# Supplementary note: substitutions in a nanobody against a bacterial transcriptional regulator

## The target and the site

The target was a bacterial protein, or one domain of it, annotated as a predicted transcriptional regulator. The binder was a nanobody of 126 residues. Both chains are numbered sequentially from the first residue shown, so binder positions do not follow an antibody numbering scheme.

Target sequence: MAIKRVVAWQIAQEMKAQHLSKTALAQKMHTSRAALNRLLDETDTSLTLTTLTSAAKALGKNLRIELA

Starting binder sequence: EVQLVESGGGLVQAGDSLRLSCTASGRTSSIVAMAWFRQAPGKEREFVSVILLGDGRTDYADSVRGRFSISADSAKNTVYLQMNSLKPEDTAVYYCAVVTLKPDTDDNTWTFKVHWGQGTQVTVSS

Co-folded model of the target and the binder:
Amino acid sequence: MAIKRVVAWQIAQEMKAQHLSKTALAQKMHTSRAALNRLLDETDTSLTLTTLTSAAKALGKNLRIELA
Amino acid sequence: EVQLVESGGGLVQAGDSLRLSCTASGRTSSIVAMAWFRQAPGKEREFVSVILLGDGRTDYADSVRGRFSISADSAKNTVYLQMNSLKPEDTAVYYCAVVTLKPDTDDNTWTFKVHWGQGTQVTVSS
Repeated sequence: MAIKRVVAWQIAQEMKAQHLSKTALAQKMHTSRAALNRLLDETDTSLTLTTLTSAAKALGKNLRIELA
Repeated sequence: EVQLVESGGGLVQAGDSLRLSCTASGRTSSIVAMAWFRQAPGKEREFVSVILLGDGRTDYADSVRGRFSISADSAKNTVYLQMNSLKPEDTAVYYCAVVTLKPDTDDNTWTFKVHWGQGTQVTVSS
């Protein structure tokens, strides 16, 4: 779904803004760097809103999605 | 609020090209992505393509990759879908969508909202 891809992209931009490595974010999320790479890959079919919410939370952000 | 106007649909033959356009108006400053979806008769609405306005990154559904191309004119708040080598299975109503992001600094919340157009019919005959 396009919204999940947009959220994943925003997470990546926030990582850059905070100067946070993939390894550091994966540690904050209690996951592997490989799992985080799959989360940020636009083609990963296992991408869930739960995982995206956890990544945003690790960056200090709450995630809200409003569907029309 | 954001309003979307799609155009460019029509009836064409297999192998033809069409270009769809969608213009956003209203509160457009918070738009972070523009996208196309489609819905064929009896099927669920499916993703076609997206463009991220921050860095110009694009993505496509596998069924259209290599044939369709998305682009945007940020000055006009307009997204285009160039559809080449059209097939009968591309027959659908094509919907423009935009995603807005409103960061709320009071509680560090990213609010993403999806806005939809009314759709434009594309019919590809063999």

All structures and effects described here were computed by a structure prediction model, and none has been confirmed by experiment.

The modelled site on the target combined two surfaces. One was a helix presenting Ile3, Val6, Val7, Gln10 and Ile11, with Arg5, Trp9, Gln13 and Glu14 around them. The other was a strand running from Asn62 to Leu67. The binder's CDR3 lay along this strand and formed backbone-backbone hydrogen bonds with target Asn62, Arg64 and Glu66. Within CDR3, Trp110 packed against target Gln10, Ile11, Glu14, Ala56 and Lys61, while Phe112 packed against Ile3, Val6, Val7, Gln10 and Leu63. CDR2 covered the helix near Trp9, and its Asp59 formed a salt bridge with target Arg5.

Each mutant below was built on the running best, which at first was the starting binder.

## CDR2 and position 113 of CDR3

The first mutant combined two CDR2 substitutions with one near the end of CDR3: Gly54Tyr/Asp59Asn/Lys113Thr. Binding of the target by this binder was predicted to remain comparable, and the running best was unchanged. Tyr54 packed against target Trp9, which Gly54 had hardly reached. Asn59 still lay against target Arg5 but lost the salt bridge, as expected for an uncharged side chain. Thr113 kept the contact with target Glu66 and added Ala68. Elsewhere, binder Leu52 and Asp55 lost their packing on Trp9. Gains and losses may have offset one another, although the combination does not show what each substitution contributed.

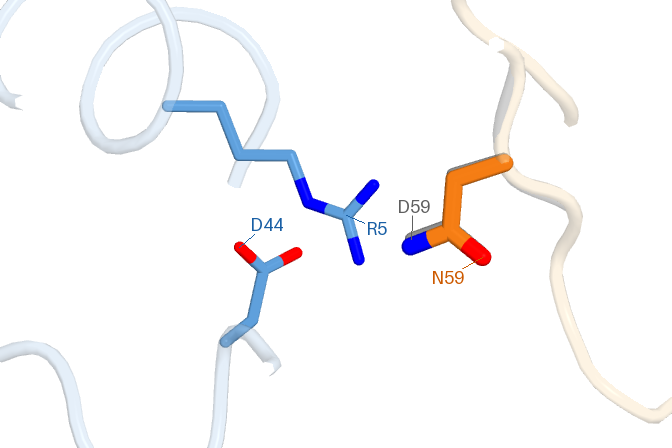
Close-up of Asp59Asn, with the old side chain in gray, the new one in orange, and target residues Arg5 and Asp44 in blue. Here and below, any dashes link polar atoms that lie close in one sampled model; the text follows the consensus of the predictions, so the two can differ.

The next mutant carried Lys113Val alone. The predicted annotation for it was affinity-neutral, and it was not carried forward. Lys113 had packed against target Glu66; Val113 did the same and also touched Ala68. The substitution removed a positive charge facing an acidic residue, but in the new model the neighboring binder Lys102 formed a salt bridge with Glu66. That replacement charge may have helped to keep the balance, even as Leu101 lost its packing on target Gln10.

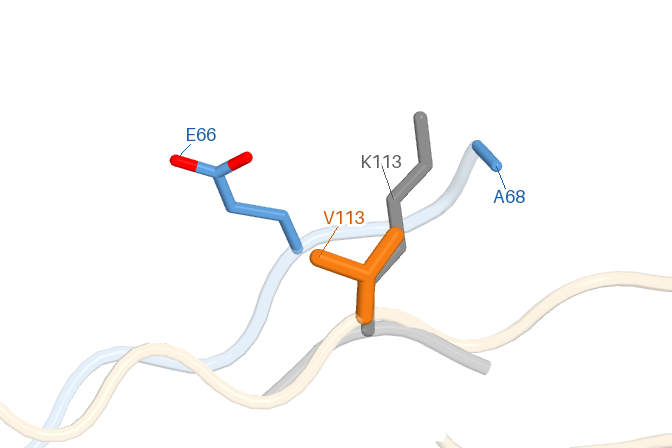
Close-up of Lys113Val beside target residues Glu66 and Ala68.

A second triple mutant, Gly54Ser/Pro103Tyr/Lys113Arg, touched CDR2 and two CDR3 positions. With these substitutions made in the binder, predicted binding to the target went up, and all three were carried forward. Ser54 formed a hydrogen bond to target Gln13. Tyr103 packed against target Lys61 and hydrogen-bonded to it, where Pro103 had made no steady contact. Arg113 kept the packing on target Glu66 and added a salt bridge, a natural pairing of opposite charges. The new polar contacts offer a plausible reason for the gain, but it belongs to the set, since no single member was tested alone.

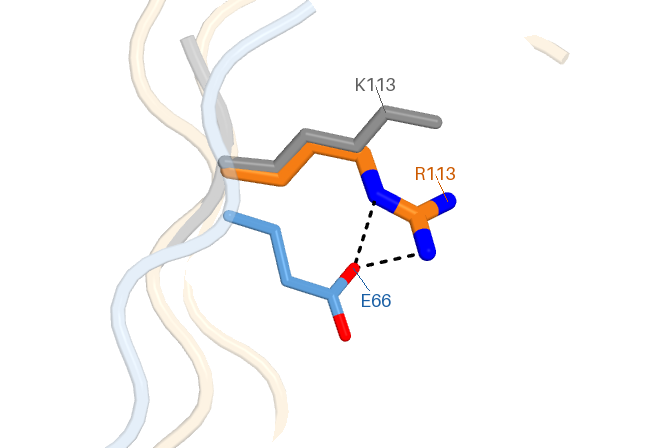
Close-up of Lys113Arg beside target residue Glu66.

## The strand-facing positions 108 and 109, and the edge of CDR2

Thr109Val changed a CDR3 residue lying against the start of the target strand. The variant's affinity was predicted to sink below that of the running best, and Thr109 was retained. Thr109 had packed against target Asn62, and Val109 packed against both Asn62 and Arg64. The wider contact therefore did not explain the decline. Valine lacks threonine's hydroxyl group, which may suit these polar neighbors less well, but the listed contacts showed no lost hydrogen bond.

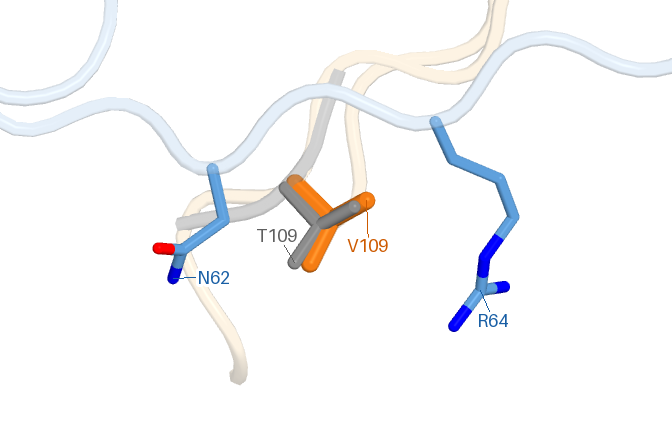
Close-up of Thr109Val beside target residues Asn62 and Arg64.

One position earlier, Asn108His was tested against the target, with no effect predicted. The running best stood. Both Asn108 and His108 formed a backbone-backbone hydrogen bond with target Asn62. Because this contact does not use the side chain, it could plausibly survive the exchange, which fits the unchanged result.

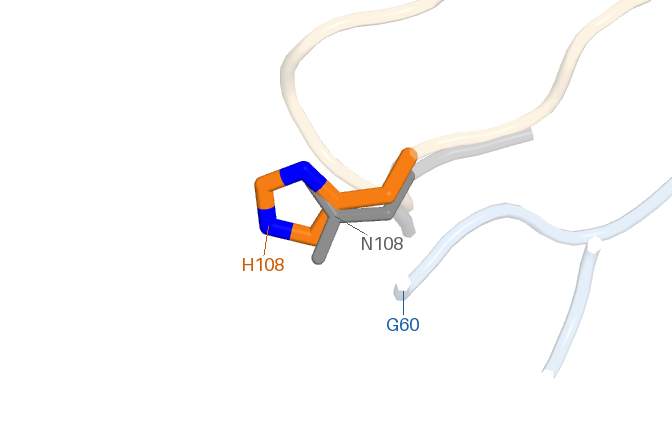
Close-up of Asn108His beside target residue Gly60.

The mutant Asp55Glu/Arg57Lys/Arg113His altered two charged CDR2 residues and the recently introduced Arg113. Binding of the target by this binder was predicted to remain comparable, so none of the three was adopted. Glu55 packed against target Gln13, which Asp55 had only grazed. Lys57 preserved both the packing on target Trp9 and the salt bridge with Glu42, as its matching positive charge would allow. His113 replaced the salt bridge to target Glu66 with a hydrogen bond. Most of the interactions thus persisted in a similar form, consistent with the level result.

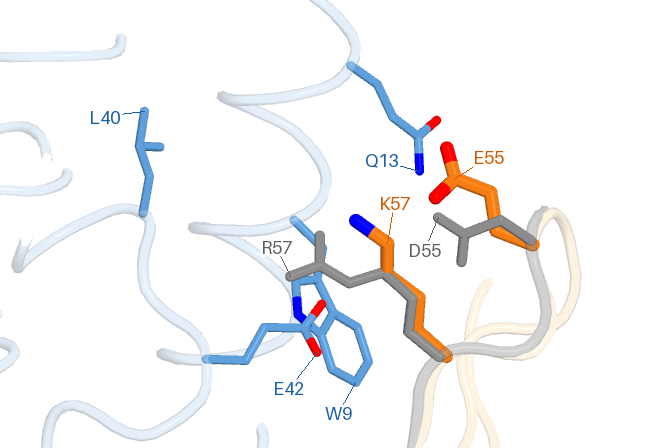
Close-up of Arg57Lys and Asp55Glu beside target residues Trp9, Gln13, Leu40 and Glu42.

## Trp110 and Phe112 of CDR3

Trp110Ala reduced the large aromatic side chain in the middle of CDR3 to a methyl group. The predicted annotation for it was strongly affinity-reducing, and Trp110 was kept. In the running best, Trp110 packed against target Gln10, Ile11, Glu14, Ala56 and Lys61, and its backbone paired with Asn62 and Arg64. The model gave no reliable placement for the alanine variant. Alanine is too small to fill the space of a tryptophan, so the loss of this broad contact is a likely cause.

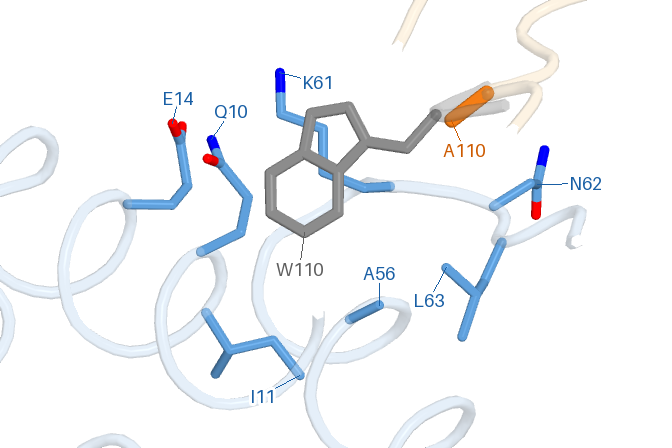
Close-up of Trp110Ala beside target residues Gln10, Ile11, Glu14, Ala56, Lys61, Asn62 and Leu63.

The next mutant, Ser54His/Asp107Ile/Phe112Pro, spanned CDR2 and CDR3. With these substitutions made, predicted binding to the target went down by a large margin, and the running best was retained. Ser54 had hydrogen-bonded to target Gln13, and the backbone of Asp107 to Asn62. Phe112 had packed against Ile3, Val6, Val7, Gln10 and Leu63 while its backbone paired with Arg64 and Glu66. No trustworthy interface was modelled for the mutant. Proline has no backbone NH to donate and no aromatic ring, so it was poorly suited to position 112, but the damage cannot be assigned to it alone.

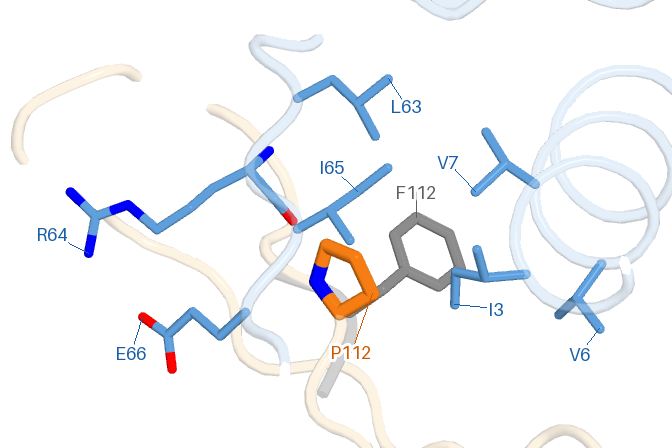
Close-up of Phe112Pro beside target residues Ile3, Val6, Val7, Leu63, Arg64, Ile65 and Glu66.

Asp59Glu/Phe112Tyr/Arg113Leu followed. This variant's affinity was predicted to sink far below that of the running best, and nothing was carried forward. Before the change, Asp59 formed a salt bridge with target Arg5, Phe112 sat among the nonpolar residues of the helix and strand, and Arg113 paired with Glu66. The model did not settle on a dependable arrangement afterward. Glu59 retained the negative charge, whereas Leu113 gave up the positive one and Tyr112 brought a hydroxyl group to a largely nonpolar region. Either of the latter changes might have contributed, and the mutant does not separate them.

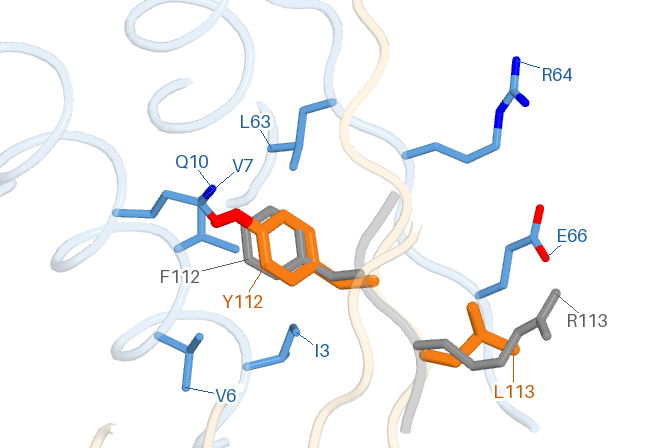
Close-up of Phe112Tyr and Arg113Leu beside target residues Ile3, Val6, Val7, Gln10, Leu63, Arg64 and Glu66.

Phe112Asn then tested position 112 alone. Its effect on binding to the target was predicted to be highly unfavorable, and Phe112 stayed. Asn112 still packed against target Ile3, formed a hydrogen bond to Gln10, and kept the backbone pairing with Arg64 and Glu66. The packing on Val6, Val7 and Leu63 was gone. With the backbone contacts intact, the result points to the side chain: a small polar group was probably a poor substitute for an aromatic ring among these nonpolar residues.

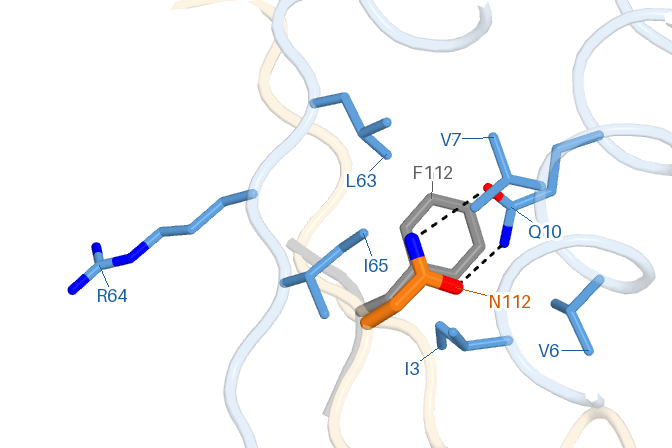
Close-up of Phe112Asn beside target residues Ile3, Val6, Val7, Gln10, Leu63, Arg64 and Ile65.

## CDR2 charges and the center of CDR3

The mutant Arg57Tyr/Asp59Leu/Tyr103Phe removed two charges from CDR2 and a hydroxyl group from CDR3. Binding of the target by this binder was predicted to remain comparable, and the running best did not change. Tyr57 packed against target Glu42 without the former salt bridge, and Leu59 made little contact with Arg5, whose salt bridge was also lost. Phe103 still packed against Lys61 but could not keep the hydrogen bond. In the new model, binder Ser54 packed on target Trp9 and Asp55 hydrogen-bonded to it. These gains may have compensated, suggesting that the CDR2 salt bridges were not indispensable in this setting.

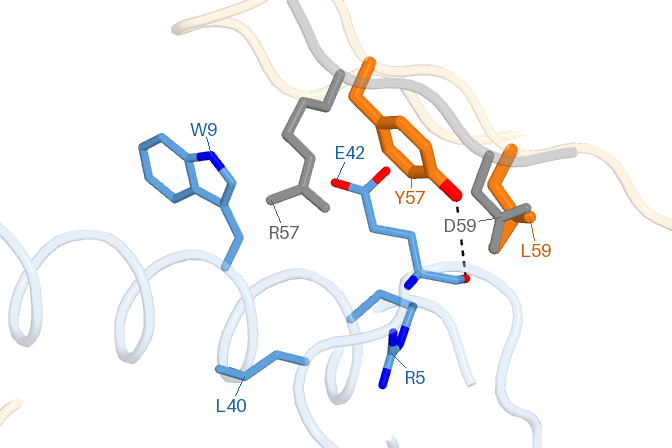
Close-up of Arg57Tyr and Asp59Leu beside target residues Arg5, Trp9, Leu40 and Glu42.

Thr111Gly removed the side chain between Trp110 and Phe112. The predicted annotation for it was strongly affinity-reducing, so Thr111 was kept. Thr111 had packed against target Arg64 and Glu66, and the glycine variant had no interface that the model placed with confidence. Glycine offers no side chain for that contact and makes a backbone more flexible, which may have disturbed the strand-like pairing on either side.

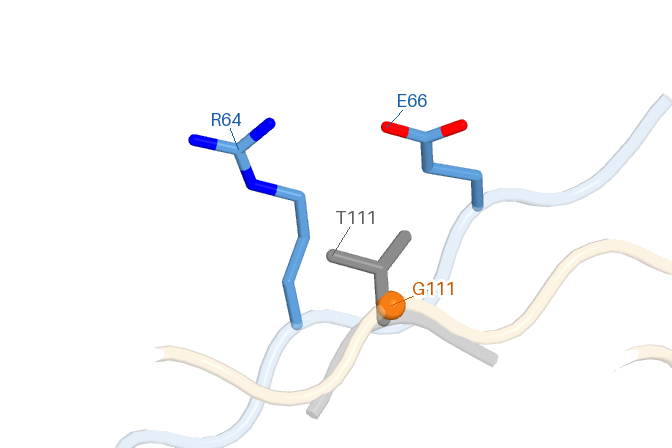
Close-up of Thr111Gly beside target residues Arg64 and Glu66.

Ala33Lys/Leu101Asn/Thr111Ser combined a CDR1 substitution with two in CDR3. With these changes made, predicted binding to the target went down sharply, and the mutant was set aside. Ala33 had packed against target Val6, Leu101 against Gln10, and Thr111 against Arg64 and Glu66; none of these contacts could be traced in a reliable model afterward. Lys33 placed a long, charged side chain where a small nonpolar one had faced a valine, a plausible source of trouble, though the three effects remain entangled.

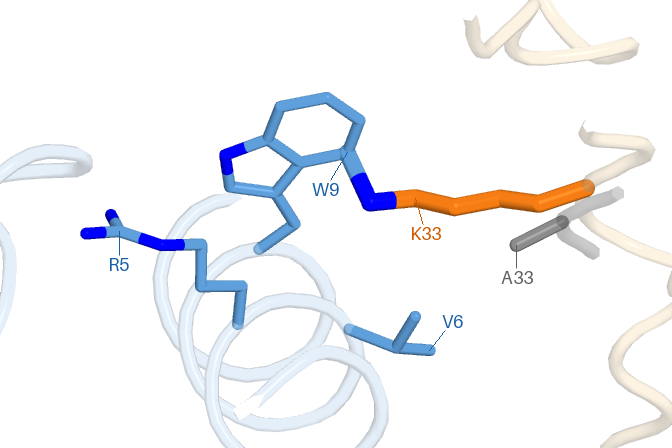
Close-up of Ala33Lys beside target residues Arg5, Val6 and Trp9.

## The helix-facing CDR3 positions 99 and 101, with CDR2 and position 110 revisited

Val99Ile enlarged a nonpolar side chain near the beginning of CDR3. The variant's affinity was predicted to rise above that of the running best, and Ile99 was carried forward. Both residues packed against target Ile3 and Val6, so the list of contacts was unchanged. Isoleucine is one methylene group larger than valine, and the extra nonpolar surface may have filled this greasy contact better.

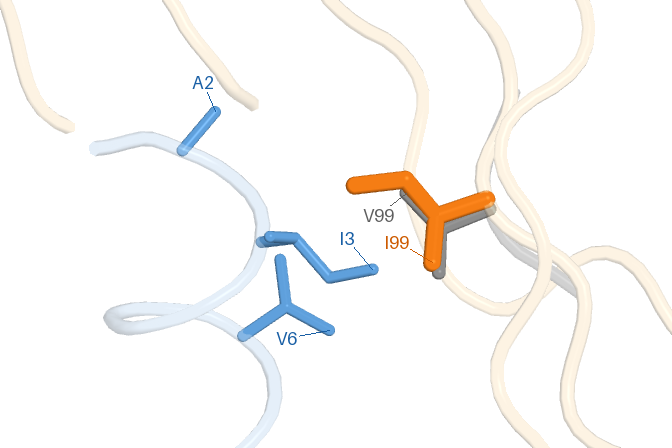
Close-up of Val99Ile beside target residues Ala2, Ile3 and Val6.

Asp55Glu, seen earlier only in combination, was now made alone. Its effect on binding to the target was predicted to be neutral, and Asp55 remained. Glu55 packed against target Gln13, which Asp55 had scarcely met. The charge was the same and the added contact was evidently of little consequence to the prediction.

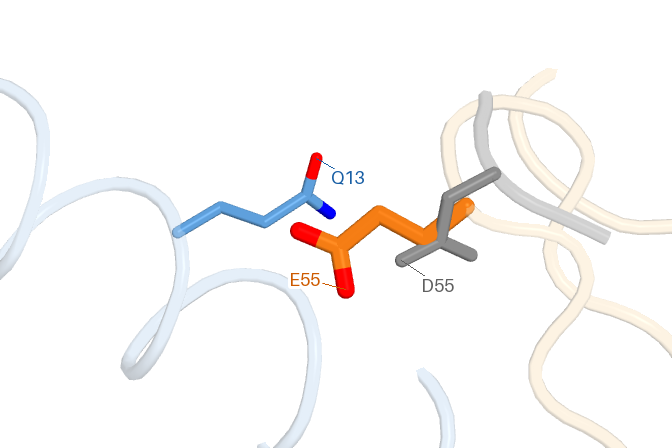
Close-up of Asp55Glu beside target residue Gln13.

Trp110His replaced the central tryptophan with a smaller, more polar aromatic residue. Binding of the target by this binder was predicted to deteriorate severely, and Trp110 was retained. The packing on target Gln10, Ile11, Glu14, Ala56 and Lys61 again gave way to a model without a dependable interface. Histidine's ring probably covers too little nonpolar surface to replace tryptophan here.

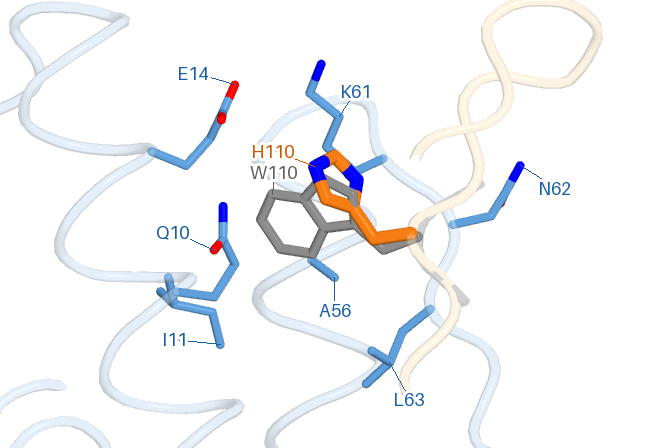
Close-up of Trp110His beside target residues Gln10, Ile11, Glu14, Ala56, Lys61, Asn62 and Leu63.

Asn108His was repeated, this time in the binder carrying Ile99. The predicted annotation for it was affinity-neutral once more, and Asn108 stayed. The backbone-backbone hydrogen bond with target Asn62 was present before and after, in line with a position where the side chain mattered little.

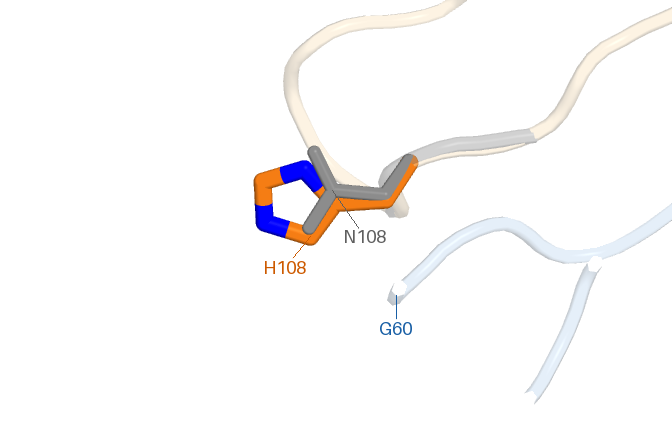
Close-up of Asn108His, in the binder carrying Ile99, beside target residue Gly60.

Leu101Glu exchanged a nonpolar CDR3 residue for an acidic one. With this substitution made, predicted binding to the target went up, and Glu101 was carried forward. Leu101 had packed against target Gln10, whereas Glu101 formed a hydrogen bond to it. A polar partner for a polar glutamine is a reasonable explanation. The gain came despite losses elsewhere: Tyr103 no longer hydrogen-bonded to Lys61, Thr109 no longer packed on Asn62, and Phe112 no longer packed on Val6.

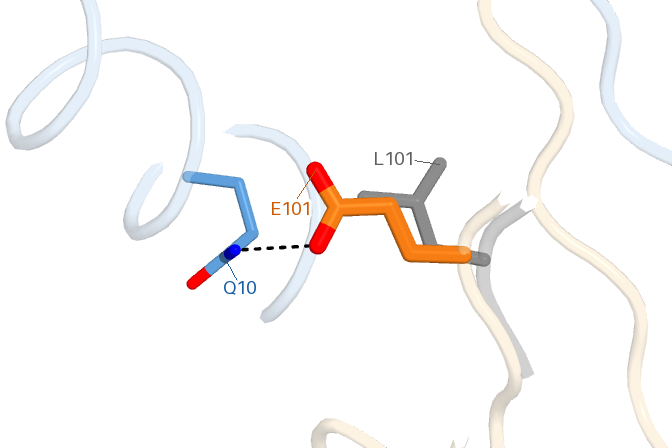
Close-up of Leu101Glu beside target residue Gln10.

## The final design

The overall best was this last mutant, which carried Gly54Ser, Val99Ile, Leu101Glu, Pro103Tyr and Lys113Arg relative to the start. Its predicted binding ranked far above that of the starting binder, with moderate confidence in the modelled interface.

Final binder sequence: EVQLVESGGGLVQAGDSLRLSCTASGRTSSIVAMAWFRQAPGKEREFVSVILLSDGRTDYADSVRGRFSISADSAKNTVYLQMNSLKPEDTAVYYCAVITEKYDTDDNTWTFRVHWGQGTQVTVSS

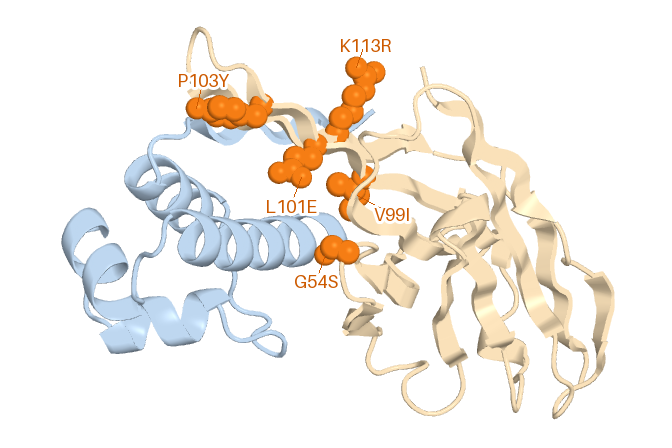
The whole final complex, with the target in pale blue, the binder in pale orange, and the side chains that differ from the start as orange spheres.

## What this target wants from a binder

The predictions favored a CDR3 that pairs with the target strand from Asn62 to Glu66 while pressing two large aromatic side chains toward the helix. Position 110 called for tryptophan, as alanine and histidine each brought a severe predicted loss. Position 112 called for phenylalanine: asparagine alone was very unfavorable, and tyrosine and proline appeared only in combinations that failed. Between them, threonine at 111 was favored over glycine; serine was tested only within a failed combination.

Around this core, the predictions favored isoleucine at 99, against target Ile3 and Val6, and glutamate at 101, beside Gln10. Threonine was preferred to valine at 109. Arginine at 113 suited target Glu66 and arrived in a favorable set, but its own share is unknown, and valine had matched the original lysine there. The same doubt covers Ser54 and Tyr103.

CDR2 appeared more tolerant. Asp55Glu was neutral alone, and the salt bridges to target Arg5 and Glu42 were lost in combinations that held level. Position 108 accepted histidine twice. The predictions therefore favor spending variation on such positions, while avoiding small or polar replacements for Trp110 and Phe112 and the loss of the side chain at Thr111.